# A nanobody against an ACT domain-containing protein, side chain by side chain

Our target is an ACT domain-containing protein from Candidatus Bipolaricaulota, possibly just one domain of it: MKEFSFILGNNPGALAEISEALGAEHVNLEAVAGVTVLDEGVIAIVTDNPDKTRKVLRAKEVEFEEREALVMAMPHQPGQLASILGRLADEGINVLSCYCTVEKNQIVFTVDKVDRAKAIFRIP

And here is the nanobody we start from: EVQLVESGGGVVQPGGSLRLSCAASGFSLRYYNMYWYRQAAGIERELIASISSRGSTNYVKSVKGRFTISRDNSENTMYLQMNSLRAEDTGLYYCAKRRPVPIFDLDFGSEEYFYWGQGTLVTVSS

Predicted complex (target, then binder):
Amino acid sequence: MKEFSFILGNNPGALAEISEALGAEHVNLEAVAGVTVLDEGVIAIVTDNPDKTRKVLRAKEVEFEEREALVMAMPHQPGQLASILGRLADEGINVLSCYCTVEKNQIVFTVDKVDRAKAIFRIP
Amino acid sequence: EVQLVESGGGVVQPGGSLRLSCAASGFSLRYYNMYWYRQAAGIERELIASISSRGSTNYVKSVKGRFTISRDNSENTMYLQMNSLRAEDTGLYYCAKRRPVPIFDLDFGSEEYFYWGQGTLVTVSS
Repeated sequence: MKEFSFILGNNPGALAEISEALGAEHVNLEAVAGVTVLDEGVIAIVTDNPDKTRKVLRAKEVEFEEREALVMAMPHQPGQLASILGRLADEGINVLSCYCTVEKNQIVFTVDKVDRAKAIFRIP
Repeated sequence: EVQLVESGGGVVQPGGSLRLSCAASGFSLRYYNMYWYRQAAGIERELIASISSRGSTNYVKSVKGRFTISRDNSENTMYLQMNSLRAEDTGLYYCAKRRPVPIFDLDFGSEEYFYWGQGTLVTVSS
């Protein structure tokens, strides 16, 4: 799956405009993460349609980067996240982003060594 | 392709004025905070002014009250009006925009996380 990441200035309507445009194209948000860092909004999304997501962002003239996202099962139990992170750390793999999906028992990771992480977790 | 093109630099006497422009392409200015930096010879670039996507402005002490940052989203252009110029204002002036970064990359101050224009030279001399 694809993570789309972009930065927005401190404008409370900007993310809403992008979300409305995605909804108008019938693009479903599988996961969303956003934080403010140094007065900038850092946003990451995973959707069900990367091609339409790219078209919407380009049409809005929002500059973005794409990364392969690992969407993984994570049972809702104590210690599951620590186990996943521990395995990545043991292999020297840095986590670039980590957030929950809208659906239960799933988590998104983006990492610096994608093929290595796929091998560790047996992701096709 | 993101591009930033500065213009409006030149030679001016102390106490004079200049208006710098930053023409942006490859993105809509309305979504972004924008920055002016300057660089004197032999020194690292320094932030001098910023303007948020909503138009809120901030200035470093050395230029506050003399410089005014503004934006025209319809022309996709940012400006820096420089008044009461001093010899110490001499340098290369850059506009800048932040690049997309991963959520866990906390080094937002690094120059590698900005797009830069080529700069426009301001010389304040008699």

Let's look at the site. The nanobody's CDR1 and CDR2 loops meet the target's G9 to P12 loop, and CDR1 also reaches the target's E17, E40 and E61 to E63. CDR3 lies across target strands carrying I7, V42, A44 and L96, and touches the acidic residues beside them. Numbering is sequential along each chain, with no antibody scheme applied.

All structures and shifts in binding here are computed, and none is confirmed by measurement. Each step makes one or more changes to the template, meaning the best design so far.

## The CDR3 tip and the CDR1 contacts

We begin with P102K in CDR3, and computed binding goes down. The proline rests against target R67 and L96, while the lysine keeps only L96. It may be unfavorable to put a positive charge near that arginine, or to give up proline's rigidity. New hydrogen bonds from binder N33 and S53 to the backbone of target N10 evidently don't compensate, so proline stays.

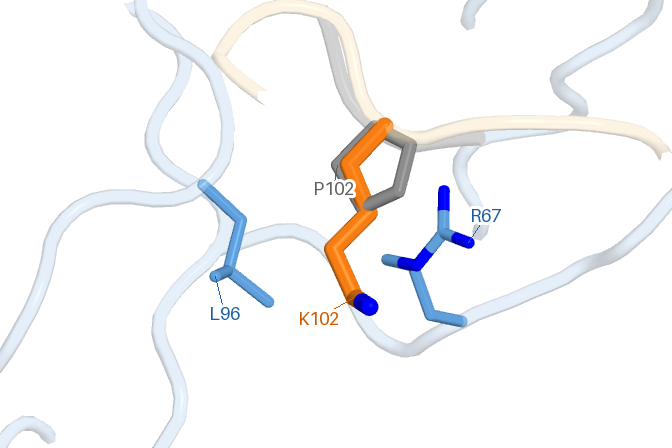
P102K beside target R67 and L96, with the old side chain in gray, the new one in orange and target residues in blue. Here and below, any dashes link polar atoms that lie close in one sampled model; some don't hold up in repeat predictions, and the text doesn't count them.

Next come N33S in CDR1 and R99E and F108Y in CDR3. Computed binding falls sharply. In the template, N33 hydrogen-bonds to target D39 and E40, R99 grazes target I7, E63 and E65, and F108 sits on target I7, V37, L38 and V42. The variant has no reliable placement. A shortened hydrogen-bonding group, an acid near acids or a hydroxyl on a greasy patch could each be responsible, and we keep none of them.

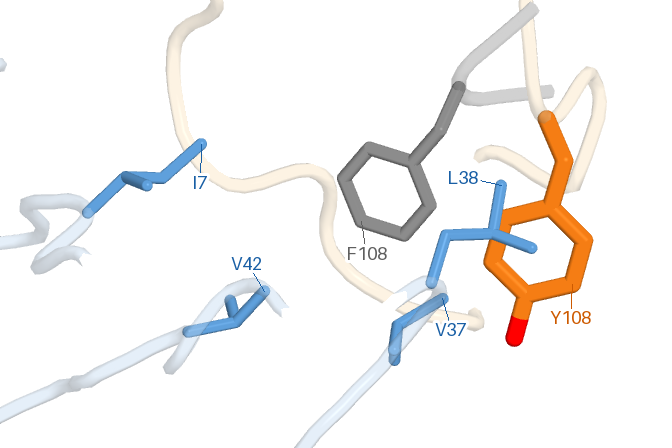
F108Y, with the variant laid onto the earlier design's pose, near target I7, V37, L38 and V42.

With Y31K alone, in CDR1, computed binding goes far down. The tyrosine lies against target L8, A14 and V62, hydrogen-bonds to E17 and pairs its backbone with that of G9. The lysine version cannot be placed with confidence, so we can only infer that a flexible, charged chain is a poor substitute for a broad ring. Tyrosine remains.

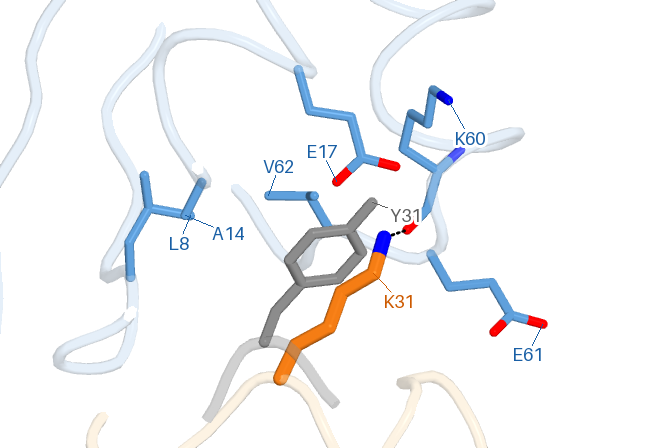
Y31K among target L8, A14, E17 and K60 to V62.

What about N33R? Computed binding drops steeply, and the template stands. Asparagine's compact amide bonds to target E40 and the backbone of D39. Arginine might seem a natural partner for those acids, but it yields no trustworthy model of the complex. Size and hydrogen-bond geometry probably matter more here than charge.

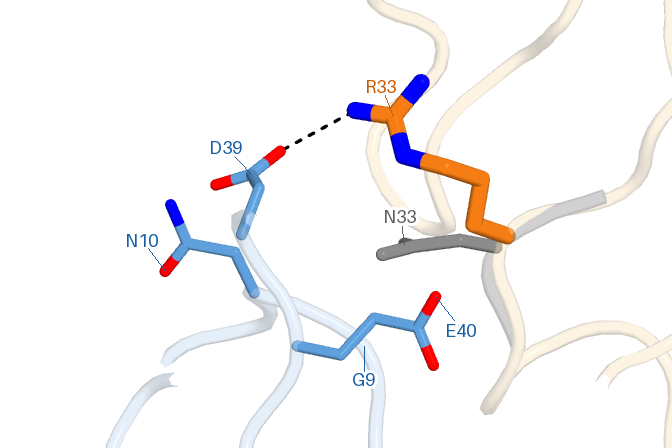
N33R beside target G9, N10, D39 and E40.

The next step combines Y35T, S53H and F108S, one in each CDR, and computed binding goes down a long way. The template's Y35 hydrogen-bonds to target E40, its S53 nestles against target G9, and its F108 covers the hydrophobic patch around target V37. Threonine may be too short, histidine too bulky or serine too polar. With the variant's position uncertain, we can't tell which, and all three are dropped.

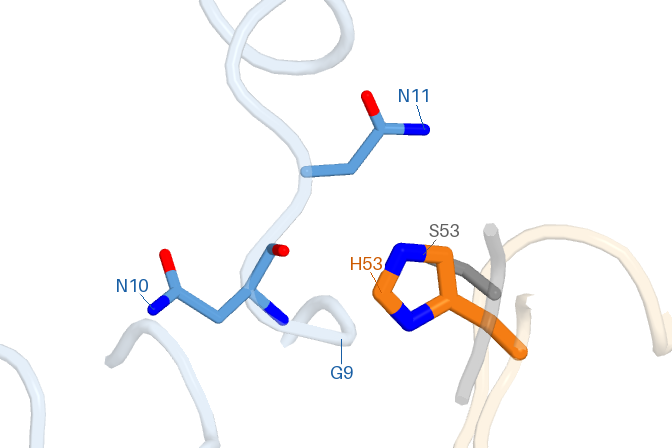
S53H next to target G9, N10 and N11.

## The target's strands and the edge of CDR1

Now F104L, in CDR3: computed binding goes up. Leucine keeps the packing against target V95, L96 and S97 and the backbone pairing with L96, but no longer reaches C98. Elsewhere, binder I103 loses touch with target S97, while binder N33 and S53 gain hydrogen bonds to the target backbone around N10 and N11. Perhaps the smaller hydrophobic group lets the nanobody settle more comfortably. L104 joins the template.

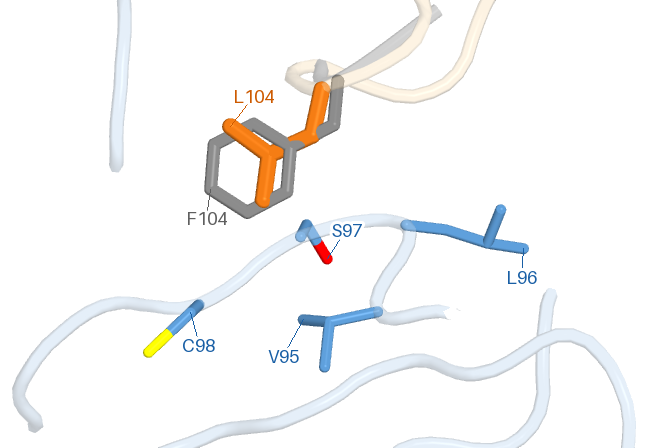
F104L against target V95, L96, S97 and C98.

On that template, R99F sends computed binding down. This CDR3 arginine now forms a salt bridge with target E65, whereas phenylalanine only brushes target I7 and E63. Binder P100 picks up target F6, but the likely story is a charge pair traded for very little packing. We keep the arginine.

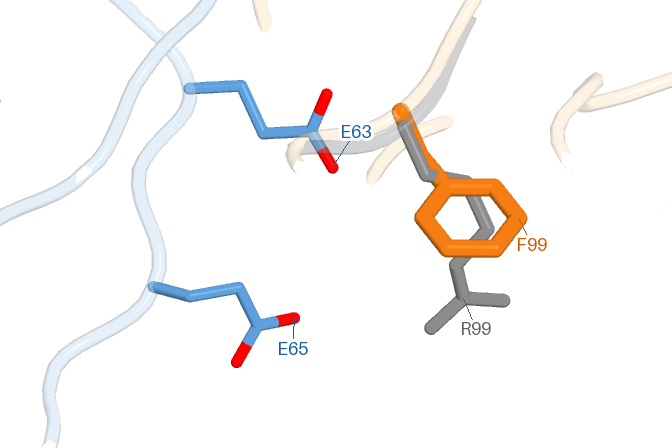
R99F near target E63 and E65.

S28T, in CDR1, leaves computed binding about where it is. Both residues pair their backbone with that of target E61, a bond that needs no particular side chain. Threonine adds a hydrogen bond to the backbone of target K60 without evident benefit, so the template keeps serine.

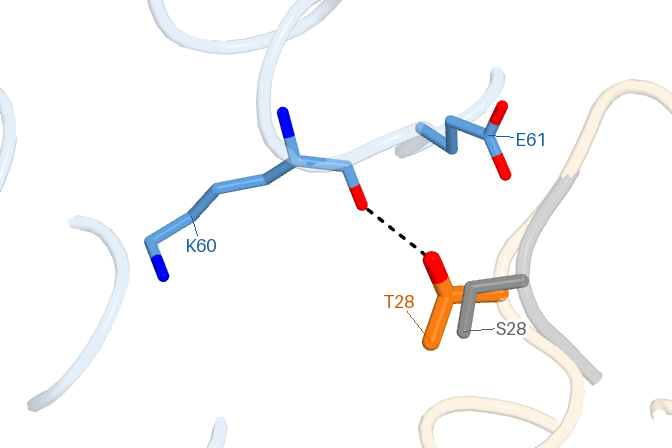
S28T alongside target K60 and E61.

Then we take S28N together with I103L and D105V in CDR3, and computed binding rises. N28 retains the backbone bond to target E61 and also leans against that residue. L103 holds on to target A44 and the L96 backbone, gives up A33, and gains V42, S97 and Y99. Binder position 105 makes no lasting contact either way. Leucine's different branching may suit this largely hydrophobic surface, but the step doesn't isolate it. All three changes enter the template.

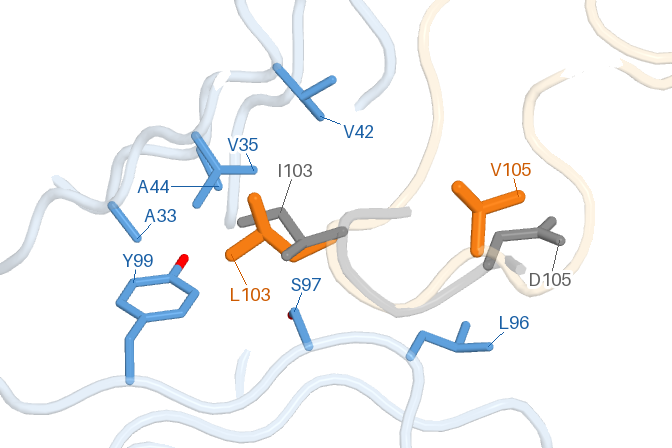
I103L and D105V, with target residues including A33, V42, A44, L96, S97 and Y99.

## Around the target's E17 helix and V37 patch

With N28S, R30S and F108L together, computed binding goes down. S28 keeps only its backbone bond to target E61. Serine at binder position 30 loses arginine's salt bridge to target E17, although it also removes a positive charge from near target K60. L108 still touches target V37, L38 and E40, but not I7 or V42. Any of these losses could contribute, and the template is unchanged.

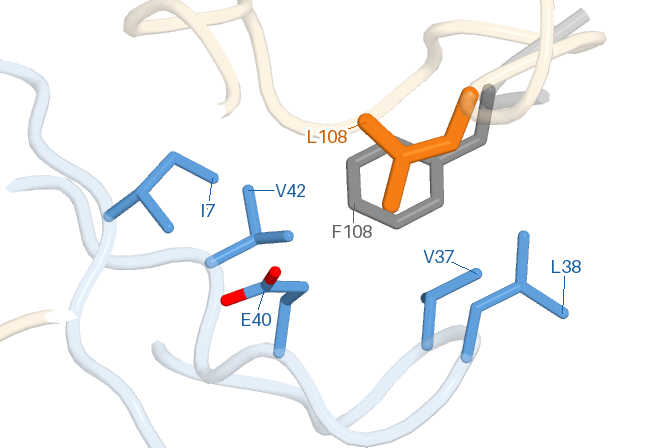
F108L over target I7, V37, L38, E40 and V42.

Y31K comes up again, now on the current template, and computed binding falls a long way. This time we can see the contacts. Lysine bonds to the backbone of target K60, but tyrosine's packing and its bonds to target G9 and E17 are gone. Binder R30 also loses its bridge to E17, and binder N33 lets go of target G9 and N10. The ring appears to hold its CDR1 neighbors in place, and it stays.

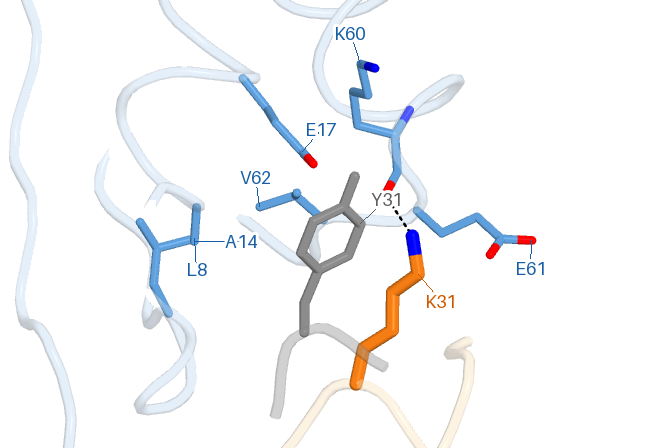
Y31K with target L8, A14, E17, K60, E61 and V62.

F108L by itself leaves computed binding essentially level. Leucine again loses target I7 and V42 while keeping V37, L38 and E40, so a smaller hydrophobic side chain seems sufficient. That points toward R30S or N28S, or the combination, as the trouble in the earlier triple change. The template retains F108.

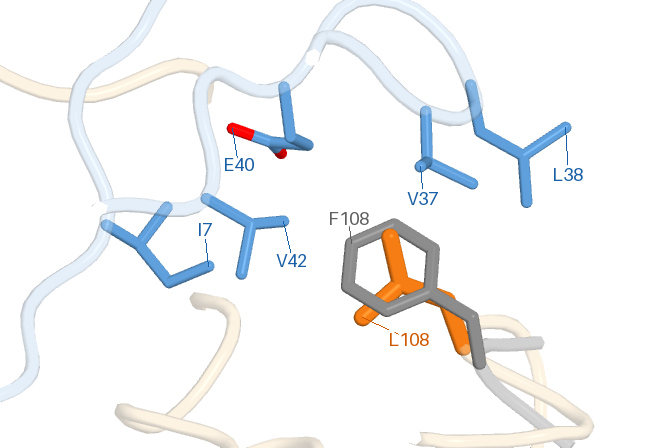
F108L facing target I7, V37, L38, E40 and V42.

## Around the target's E63 and N10 loops

At the end of CDR3 we try Y115K, and computed binding goes up. The tyrosine touches and hydrogen-bonds to target E63, yet the lysine has no persistent partner, so its direct contacts don't explain the gain. Elsewhere, binder R98 now meets target I7, and binder P100 meets target F6. The loop may settle differently, or the added positive charge may suit this acidic surface. We carry K115 forward.

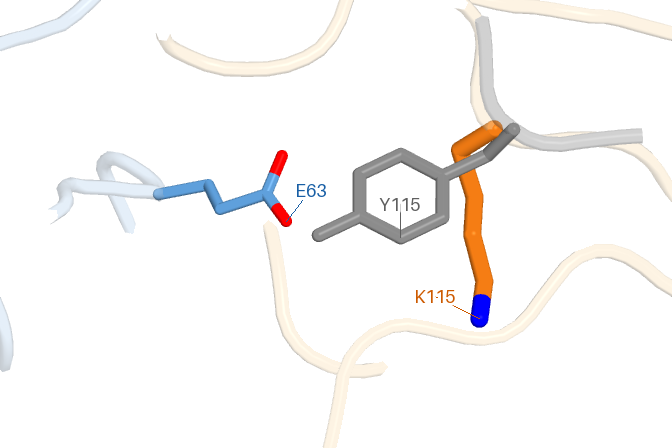
Y115K near target E63.

Computed binding holds steady with S52G in CDR2. Serine hydrogen-bonds to target N10, which glycine only skims. That bond seems to contribute little overall, perhaps because water can replace it. Serine stays in the template.

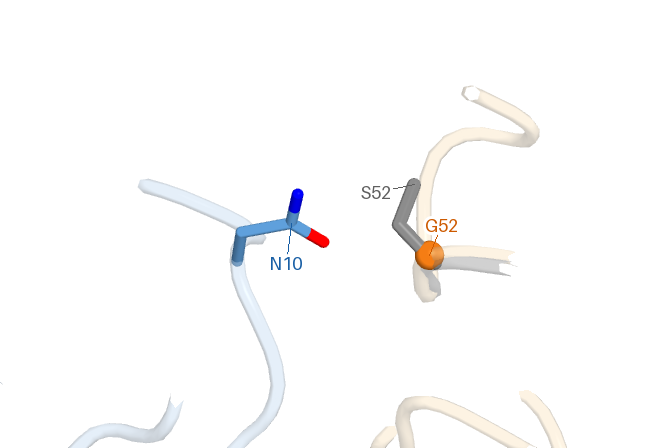
S52G beside target N10.

N28S, with V105N and Y113N in CDR3, makes no appreciable difference to computed binding. The backbone bond to target E61 survives, and binder positions 105 and 113 have no stable contact before or after. Binder S53, R54 and P100 lose contacts with target N11, P12 and F6 respectively, apparently at little cost. We don't adopt these changes, but they make R30S the likelier cause of the drop with N28S, R30S and F108L.

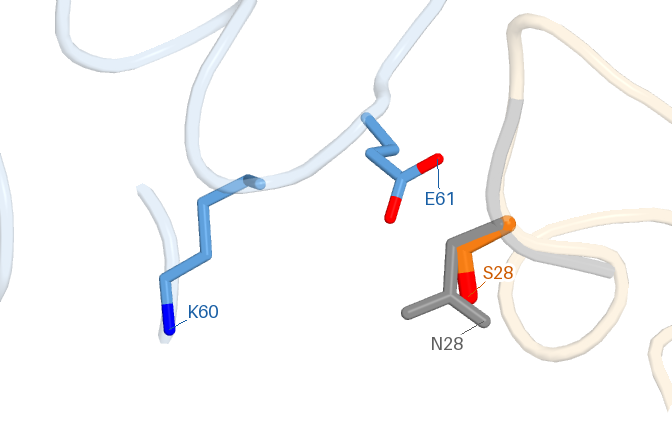
N28S next to target K60 and E61.

For K97R, at the base of CDR3, computed binding is about the same. Both side chains form a salt bridge with target E63, and arginine also lies against it. Either positive group seems to serve, and we stay with lysine.

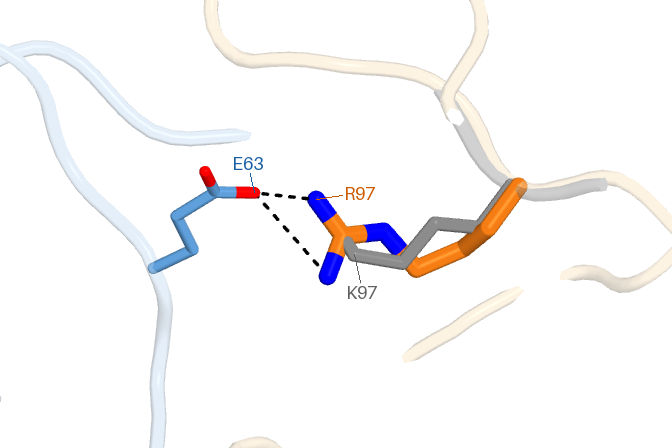
K97R facing target E63.

Now take N33T, K97Y and P102Q together. Computed binding drops sharply. T33 still touches target E40, but loses G9 and the hydrogen bonds to N10, D39 and E40. Y97 replaces the salt bridge to target E63 with a hydrogen bond and packing, and Q102 loses target R67. Binder Y31 also comes away from target A14, E17 and K60. New contacts from binder K115 to target E63 and binder Y32 to target I7 don't make up for this. We can't divide the blame, and none of the changes is kept.

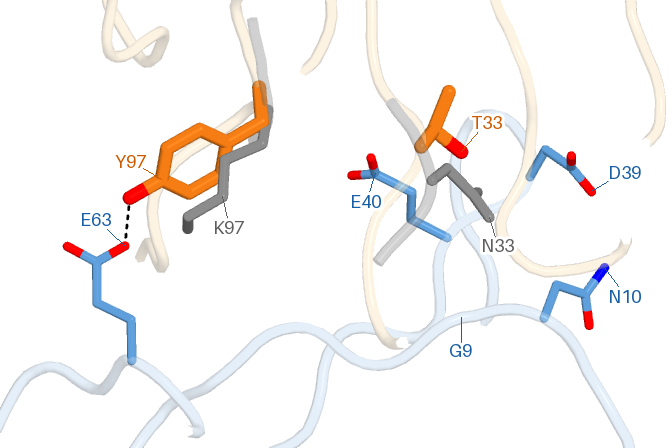
N33T and K97Y with target G9, N10, D39, E40 and E63.

We return to F108L, now with K115 present, and computed binding is again about unchanged. Leucine touches just target V37 and L38, giving up I7, E40 and V42. Covering that smaller hydrophobic area may be enough, though phenylalanine remains in the template.

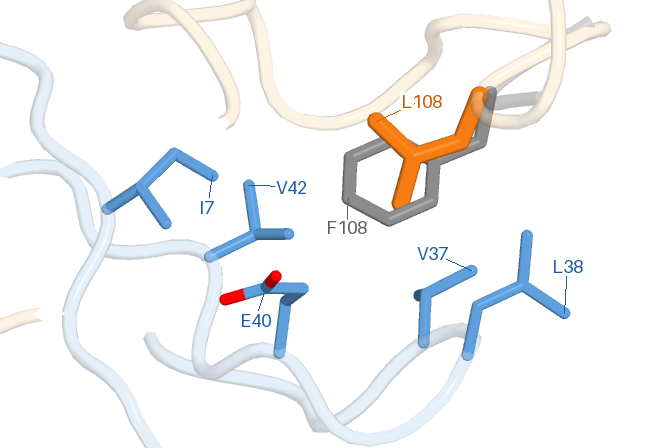
F108L beside target I7, V37, L38, E40 and V42.

## The whole interface

The best design carries S28N, I103L, F104L, D105V and Y115K, and its computed binding is far above that of the start, with a confidently modelled interface.

Here is its sequence: EVQLVESGGGVVQPGGSLRLSCAASGFNLRYYNMYWYRQAAGIERELIASISSRGSTNYVKSVKGRFTISRDNSENTMYLQMNSLRAEDTGLYYCAKRRPVPLLVLDFGSEEYFKWGQGTLVTVSS

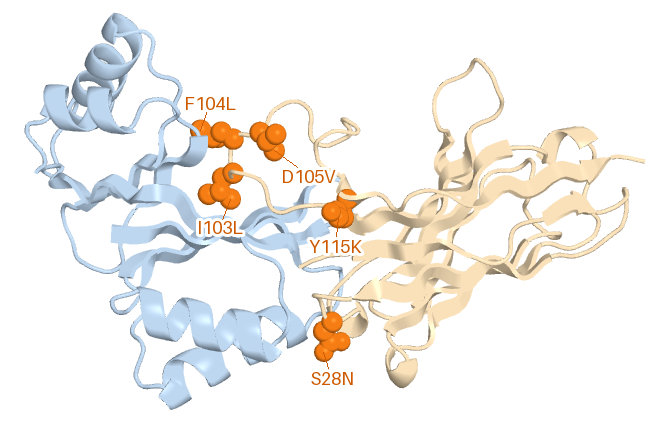
The whole final complex, with the target in pale blue, the binder in pale orange and side chains that differ from the start as orange spheres.

So what does this target want? In CDR1, the predictions favor tyrosine at 31, combining broad packing with a bond to target E17, and a compact asparagine at 33, linking the target's N10 and E40 loops. They also favor positive side chains facing the target's acids: binder R30 with E17, lysine or arginine at 97 with E63, and R99 with E65. Binder Y35 and R98 both engage target E40, though neither is tested alone.

Along CDR3, the predictions favor proline at 102, then hydrophobic residues whose backbones pair with target L96. Leucine at 104 helps on its own, while leucine at 103 is supported only as part of a group. Binder position 108 accepts phenylalanine or leucine, and 115 does better with lysine than tyrosine. Positions 28 and 52 tolerate the small residues tried.

The changes to avoid, by these predictions, are lysine at binder position 31 or 102, arginine at 33 and phenylalanine at 99. Other replacements at 33, serine at 30 and hydroxyl-bearing residues at 108 also deserve caution, although we see them only in combination with other changes.